Substitutions in a minibinder against a DUF982 domain-containing protein

The target is a DUF982 domain-containing protein from the Rhizobium/Agrobacterium group.

Target sequence: MRNLDEPALPPHIRRDWDKMHRMKTFLEKTFGPTELAIVETALGEWIDEANVERQSPEAELAAAIVINLFREGNDTVPAMRKAISAHRGLNDLRHP

Starting binder sequence: MSESELKFEQKKMEKMSEKEKNILKNGSPKEIEKLLKSRSGGNKEILSSLKAMYEIYKEADPEKREDAFEFLVDILEDLPKQ

Backbone model:
Amino acid sequence: MRNLDEPALPPHIRRDWDKMHRMKTFLEKTFGPTELAIVETALGEWIDEANVERQSPEAELAAAIVINLFREGNDTVPAMRKAISAHRGLNDLRHP
Amino acid sequence: MSESELKFEQKKMEKMSEKEKNILKNGSPKEIEKLLKSRSGGNKEILSSLKAMYEIYKEADPEKREDAFEFLVDILEDLPKQ
């Protein structure tokens, strides 16, 4: 999204950008390629449907919820979609 | 007061203190539970996810632990008010 030889952005914009990078780094360090693909697909679908920004607090919390759902045993995209649709915390985030 | 000052003040009020960060690093199970429950606003589904993130942090290899800690702190600071 940004041109990224990165300039001195305003502090609050830089913090949001830095948080998105920390989330991405965490996911890539935590999951192998197969697990990462499942988590990122499910999270991306939710983000698109919810119409939130990837760097938003909502996307950040959604990532934590999706990770928890995966750890609970939802280890395929169809299983994750079902678990996401039923999750009250995620449903609450869709309507700020 | 401007919109900018109000937004900045809210973000400052949500920031984790050094005391709270120390609880994450060194706290008893009771202290951890209290902190996560407080930040979740009593939402059990959110609390479950915060506990999962805390476990990932505590189980992480040393090379991964700081990244897990920073992500956990980001989530806690950015939780919506209940």

All structures and binding outcomes here are computational predictions, and none comes from an assay.

Candidate 1 carries D74K in binder helix 4, where Asp74 lies against target Lys19, forms a salt bridge with Arg22 and sits near the like-charged Glu60. Here the substitution sharply lowers predicted binding relative to the starting design, which serves as the reference. No reliable bound arrangement emerges. Reversing the charge probably replaces attraction to Arg22 with repulsion.

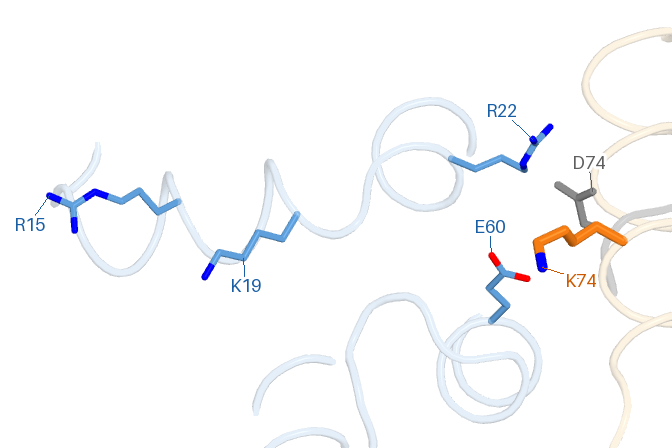
D74K near target Arg15, Lys19, Arg22 and Glu60, with the old side chain gray, the new one orange and target residues blue. Here and below, any dashes link polar atoms that lie close in one sampled model; the text follows the consensus of the predictions, so the two can differ.

Candidate 2 makes D78A, a turn further along helix 4. Asp78 forms salt bridges with target Arg15 and Lys19, touches Pro57 and lies near Glu60. With alanine present, the binder's hold on the target is predicted to loosen greatly. The variant cannot be placed with confidence, plausibly because a methyl group offers the basic residues no partner.

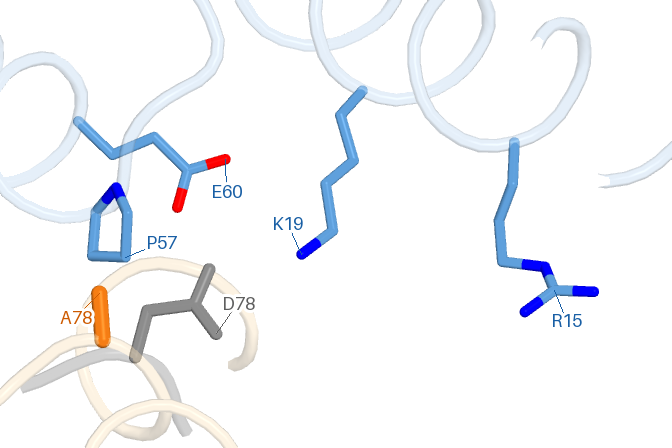
D78A with target Arg15, Lys19, Pro57 and Glu60.

Candidate 3 introduces S49R in helix 3, where Ser49 rests on target Ile65. Upon this substitution, the modelled complex forms far less readily. Its geometry is uncertain, but arginine is likely too long for a position so close to the target helix.

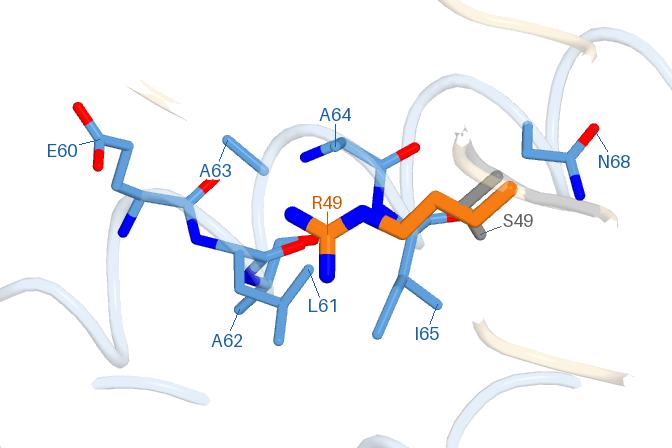
S49R laid onto the earlier design's pose, beside target Glu60 through Ile65 and Asn68.

Candidate 4 is D74H, replacing the aspartate that pairs with target Arg22. The predicted interaction loses much of its strength against the reference, and no dependable pose is found. Histidine is mostly neutral, so this result and D74K together suggest that the acid itself matters, although both replacements also add bulk.

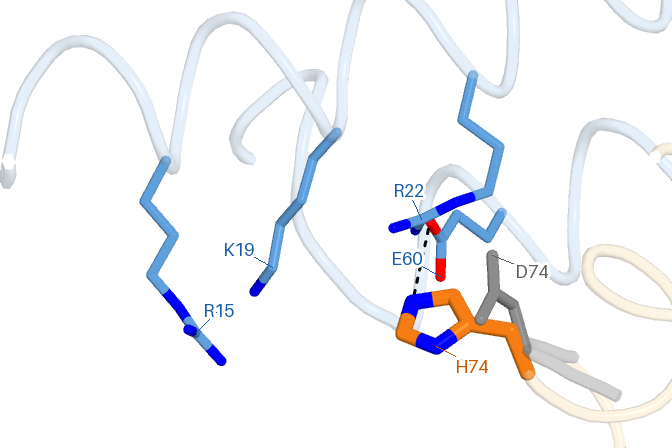
D74H with target Arg15, Lys19, Arg22 and Glu60.

Candidate 5 carries E63N in helix 4, where Glu63 only grazes target Lys29. This substitution is expected to leave affinity about intact, and it is not kept. Asn63 is just as marginal a contact, while binder Lys15 comes near the like-charged target Arg15. Position 63 seems too peripheral for its charge to count.

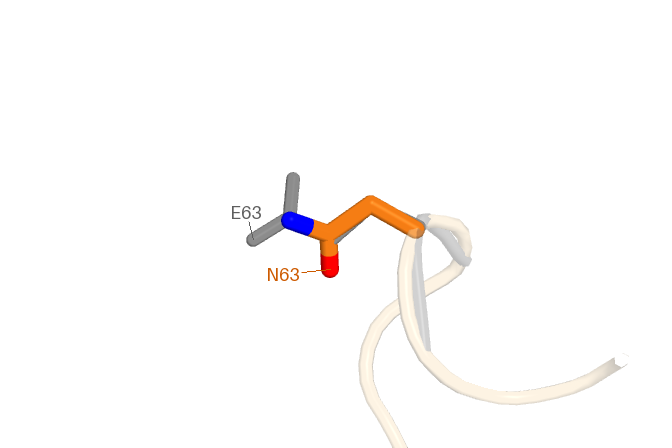
E63N, with no target residue close enough to draw.

Candidate 6 makes K64Q at the next position. Lys64 lies against target Lys29 and hydrogen bonds to its backbone. Here the substitution keeps predicted binding steady, and the reference stays. Gln64 preserves both the packing and the hydrogen bond, which suggests that a neutral donor serves as well as a charged one.

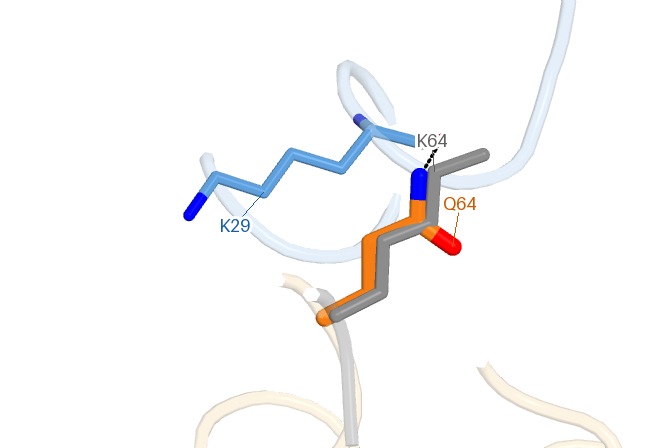
K64Q beside target Lys29.

Candidate 7 is S49Y, at the serine that meets target Ile65. With tyrosine present, the binder's computed hold loosens greatly. The model settles on no trustworthy pose. Since tyrosine is uncharged, crowding is the simplest explanation that also covers arginine.

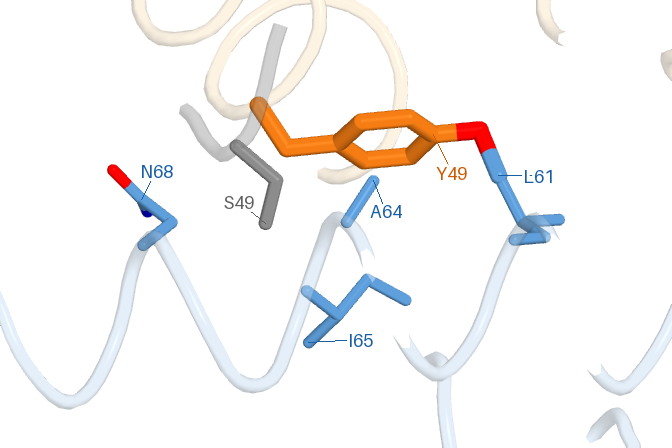
S49Y with target Leu61, Ala64, Ile65 and Asn68.

Candidate 8 introduces D78H, at the aspartate that bridges target Arg15 and Lys19. Upon this substitution, the complex is predicted to form less readily. His78 hydrogen bonds to Lys19 and still touches Pro57, and binder Pro80 now meets target Leu61, but the salt bridges are gone. The remaining polar contact may explain why histidine costs less than alanine.

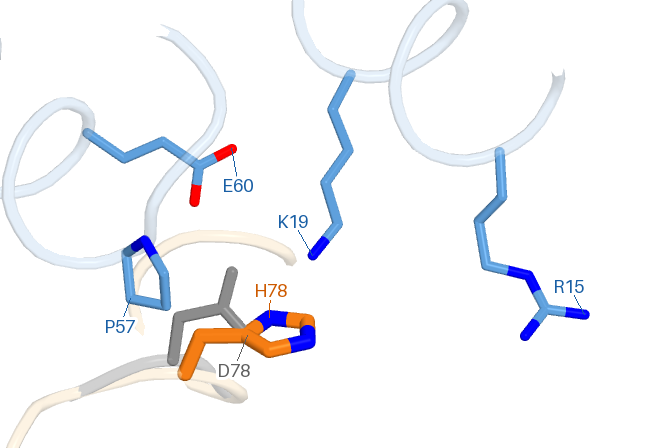
D78H with target Arg15, Lys19, Pro57 and Glu60.

Candidate 9 carries M53I in helix 3, where Met53 sits in a hydrophobic patch made by target Phe26, Ala64 and Ile67. The predicted interaction gains a great deal of strength, and this candidate becomes the reference. Ile53 touches the same residues, and binder Ile56 additionally reaches target Thr30. The shorter, branched side chain may seat the helix more snugly and give up less flexibility on binding, though the contacts alone hardly explain so large a gain.

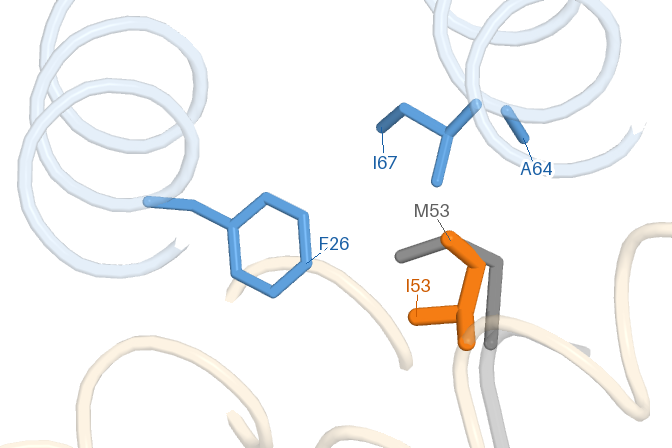
M53I with target Phe26, Ala64 and Ile67.

Candidate 10 adds S49Q to this reference, in which Ser49 touches target Ala64 as well as Ile65. The substitution is expected to lower affinity severely, and it leaves the binder without a credible placement. Glutamine is polar, neutral and flexible, so size again looks like the problem.

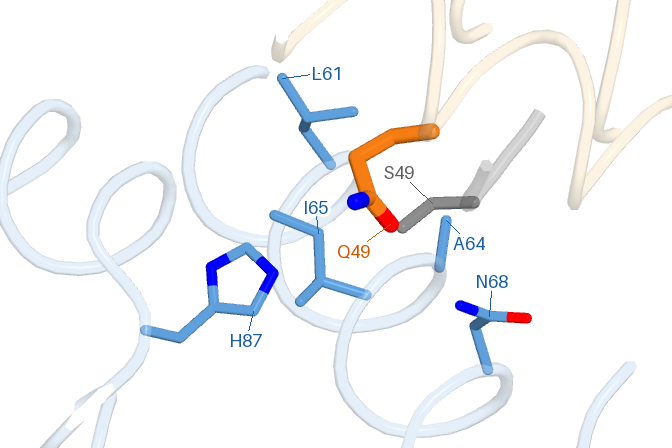
S49Q with target Leu61, Ala64, Ile65, Asn68 and His87.

Candidate 11 makes D78V. In the current reference, Asp78 lies against target Lys19 and Pro57, near Glu60, and forms a salt bridge with Lys19. Here the substitution lowers predicted binding by a wide margin. Val78 retains only Pro57, and binder Ile75 shifts from target Glu60 to Ala64. As with alanine, a nonpolar side chain apparently cannot make up for the lost charge pairing.

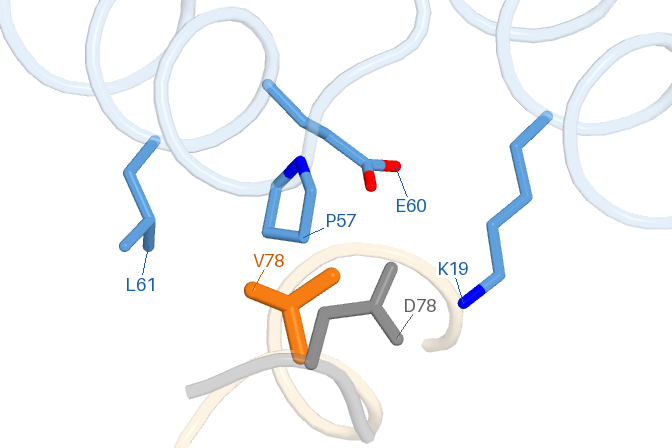
D78V with target Lys19, Pro57, Glu60 and Leu61.

Candidate 12 is E9A, in a loop near the binder's N terminus, where Glu9 has no lasting contact with the target. With alanine present, the predicted hold stays about the same, so the reference is unchanged. Ala9 does not engage the target either, which probably accounts for the indifference.

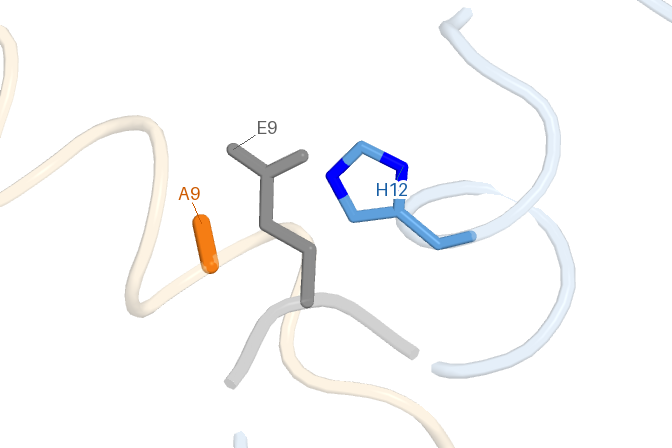
E9A near target His12, with the old binder laid onto the new pose.

Candidate 13 introduces A52S in helix 3, where Ala52 rests against target Asn68. Upon this substitution, the modelled complex forms about as readily, and alanine is retained. Ser52 keeps the contact and adds a hydrogen bond to Asn68. That bond may only repay the cost of taking the hydroxyl out of water.

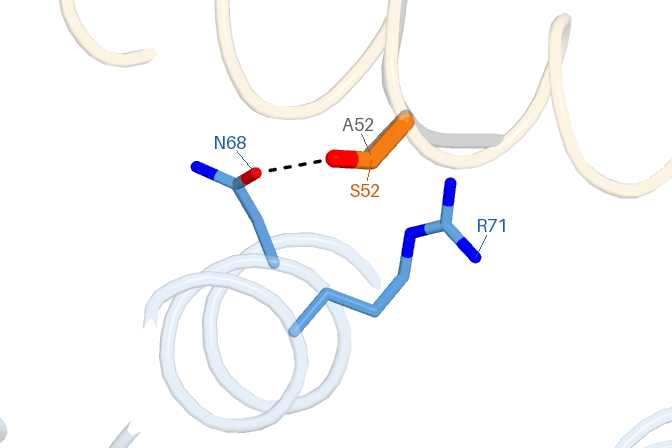
A52S with target Asn68 and Arg71.

Candidate 14 carries D67N in helix 4. Asp67 touches target Thr25 and Lys29, forming a salt bridge with the latter. The predicted interaction gains strength over the reference, and D67N is carried forward with M53I. Asn67 stays on Thr25, leaves Lys29 and hydrogen bonds to the backbone of target Arg22. An amide can donate to a backbone carbonyl whereas a carboxylate cannot, and here that bond seems worth more than the salt bridge.

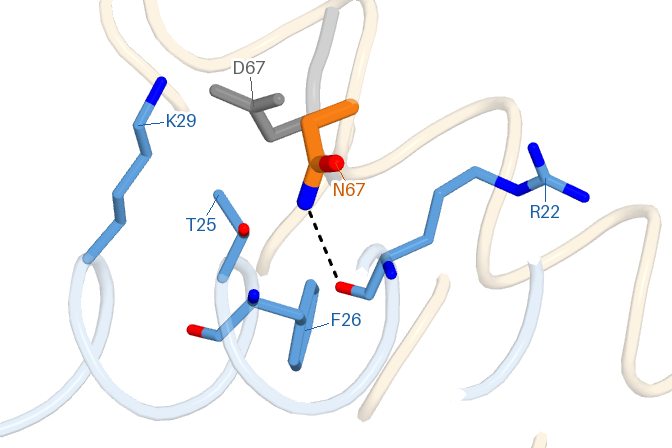
D67N with target Arg22, Thr25, Phe26 and Lys29.

Candidate 15 makes K7A, at a loop lysine with no persistent target contact. This substitution is expected to leave affinity essentially intact and is not adopted. Ala7 also finds no partner, consistent with a position outside the interface. Elsewhere, binder Asp78 comes to rest against target Glu60.

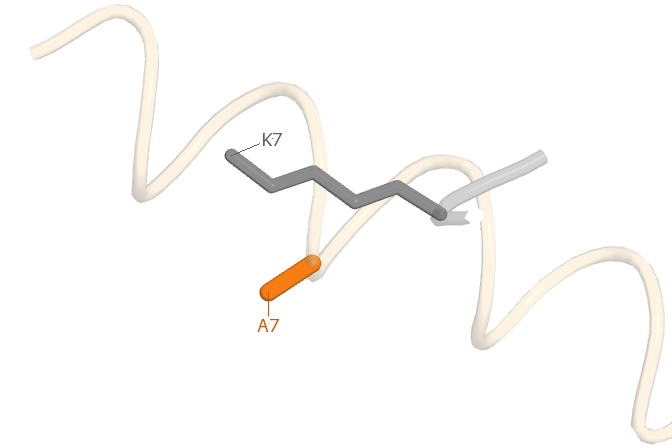
K7A with the old binder laid onto the new pose and no target residue near enough to draw.

Candidate 16 applies S49Y to the reference containing Ile53 and Asn67, where Ser49 contacts target Ala64 and Ile65. Here tyrosine greatly lowers predicted binding, again with no well-defined complex. The substitutions accepted elsewhere appear to have opened no room for a ring.

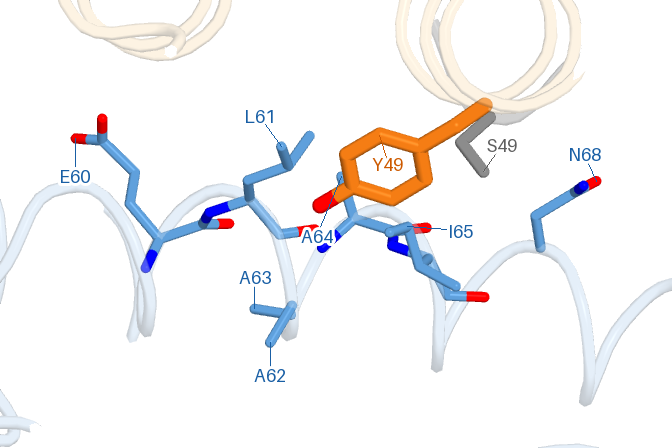
S49Y laid onto the earlier design's pose, beside target Glu60 through Ile65 and Asn68.

Candidate 17 is E45D in helix 3, where Glu45 leans on target His87. With aspartate present, the binder's computed hold is about as firm, and the reference stands. Asp45 still reaches His87, so this contact seems to tolerate either length of acid.

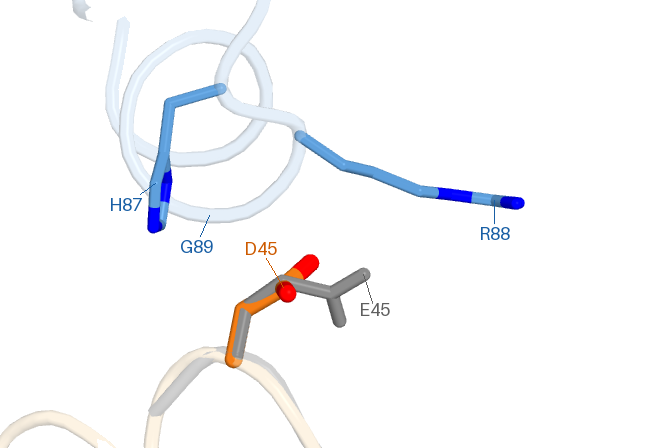
E45D with target His87, Arg88 and Gly89.

Candidate 18 introduces E14G at a loop glutamate that has no stable contact with the target. Upon this substitution, the complex is predicted to form more readily, and the candidate becomes the reference. Gly14 makes no stable contact either. Binder Lys12 moves near the like-charged target Lys19, and binder Asp78 meets target Glu60, as it does without benefit in K7A. These contacts do not explain the gain; greater freedom in the loop is one possibility.

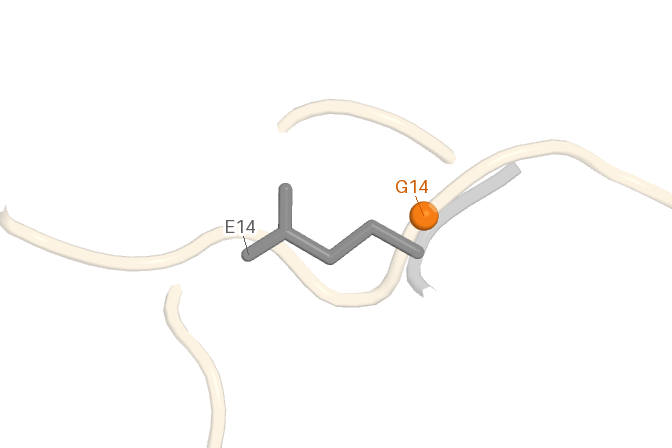
E14G, with no target residue within drawing distance.

Candidate 19 carries S48K in helix 3, where Ser48 hydrogen bonds to target Asn68. The predicted interaction keeps roughly the strength of the reference, so serine stays. Lys48 gives up Asn68 and forms a salt bridge with target Glu72, apparently trading one polar contact for another of similar value.

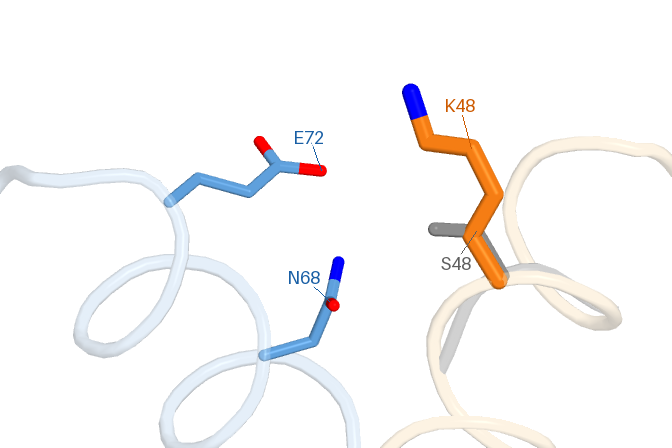
S48K with target Asn68 and Glu72.

The best design overall is candidate 18, which combines M53I, D67N and E14G. It is predicted to bind far better than the starting design, and its interface is modelled with confidence.

Final binder sequence: MSESELKFEQKKMGKMSEKEKNILKNGSPKEIEKLLKSRSGGNKEILSSLKAIYEIYKEADPEKRENAFEFLVDILEDLPKQ

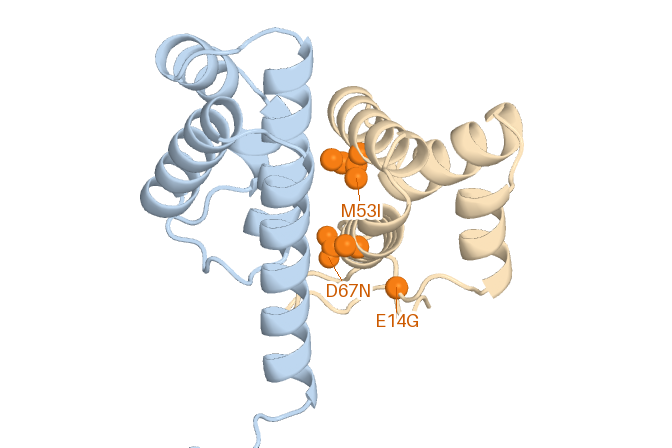
The whole final complex, with the target pale blue, the binder pale orange and the side chains that differ from the start as orange spheres.

Against this target, the predictions favor a pair of helices that bring hydrophobic side chains to the patch around target Phe26. Binder Ile53, Ile56, Ala68 and Phe71 all meet that ring, and isoleucine is strongly preferred to methionine at position 53. Binder Ile46 and Leu79 extend the nonpolar contact to target Leu61. Of these positions only 53 is varied, so the roles of the others rest on the modelled structure alone.

Beside this patch, the predictions favor aspartate at binder positions 74 and 78, paired with target Arg22 and Lys19 respectively, despite the nearby target Glu60. Binder position 67 does better with asparagine, which can hydrogen bond to the target backbone, and position 49 does best with its small serine against target Ile65. Glycine at binder position 14 is favored for reasons that remain unclear, while positions 7, 9, 45, 48, 52, 63 and 64 accept the replacements tried with little effect. The changes to avoid, on these predictions, are enlarging the side chain at binder position 49 and removing the negative charge at 74 or 78.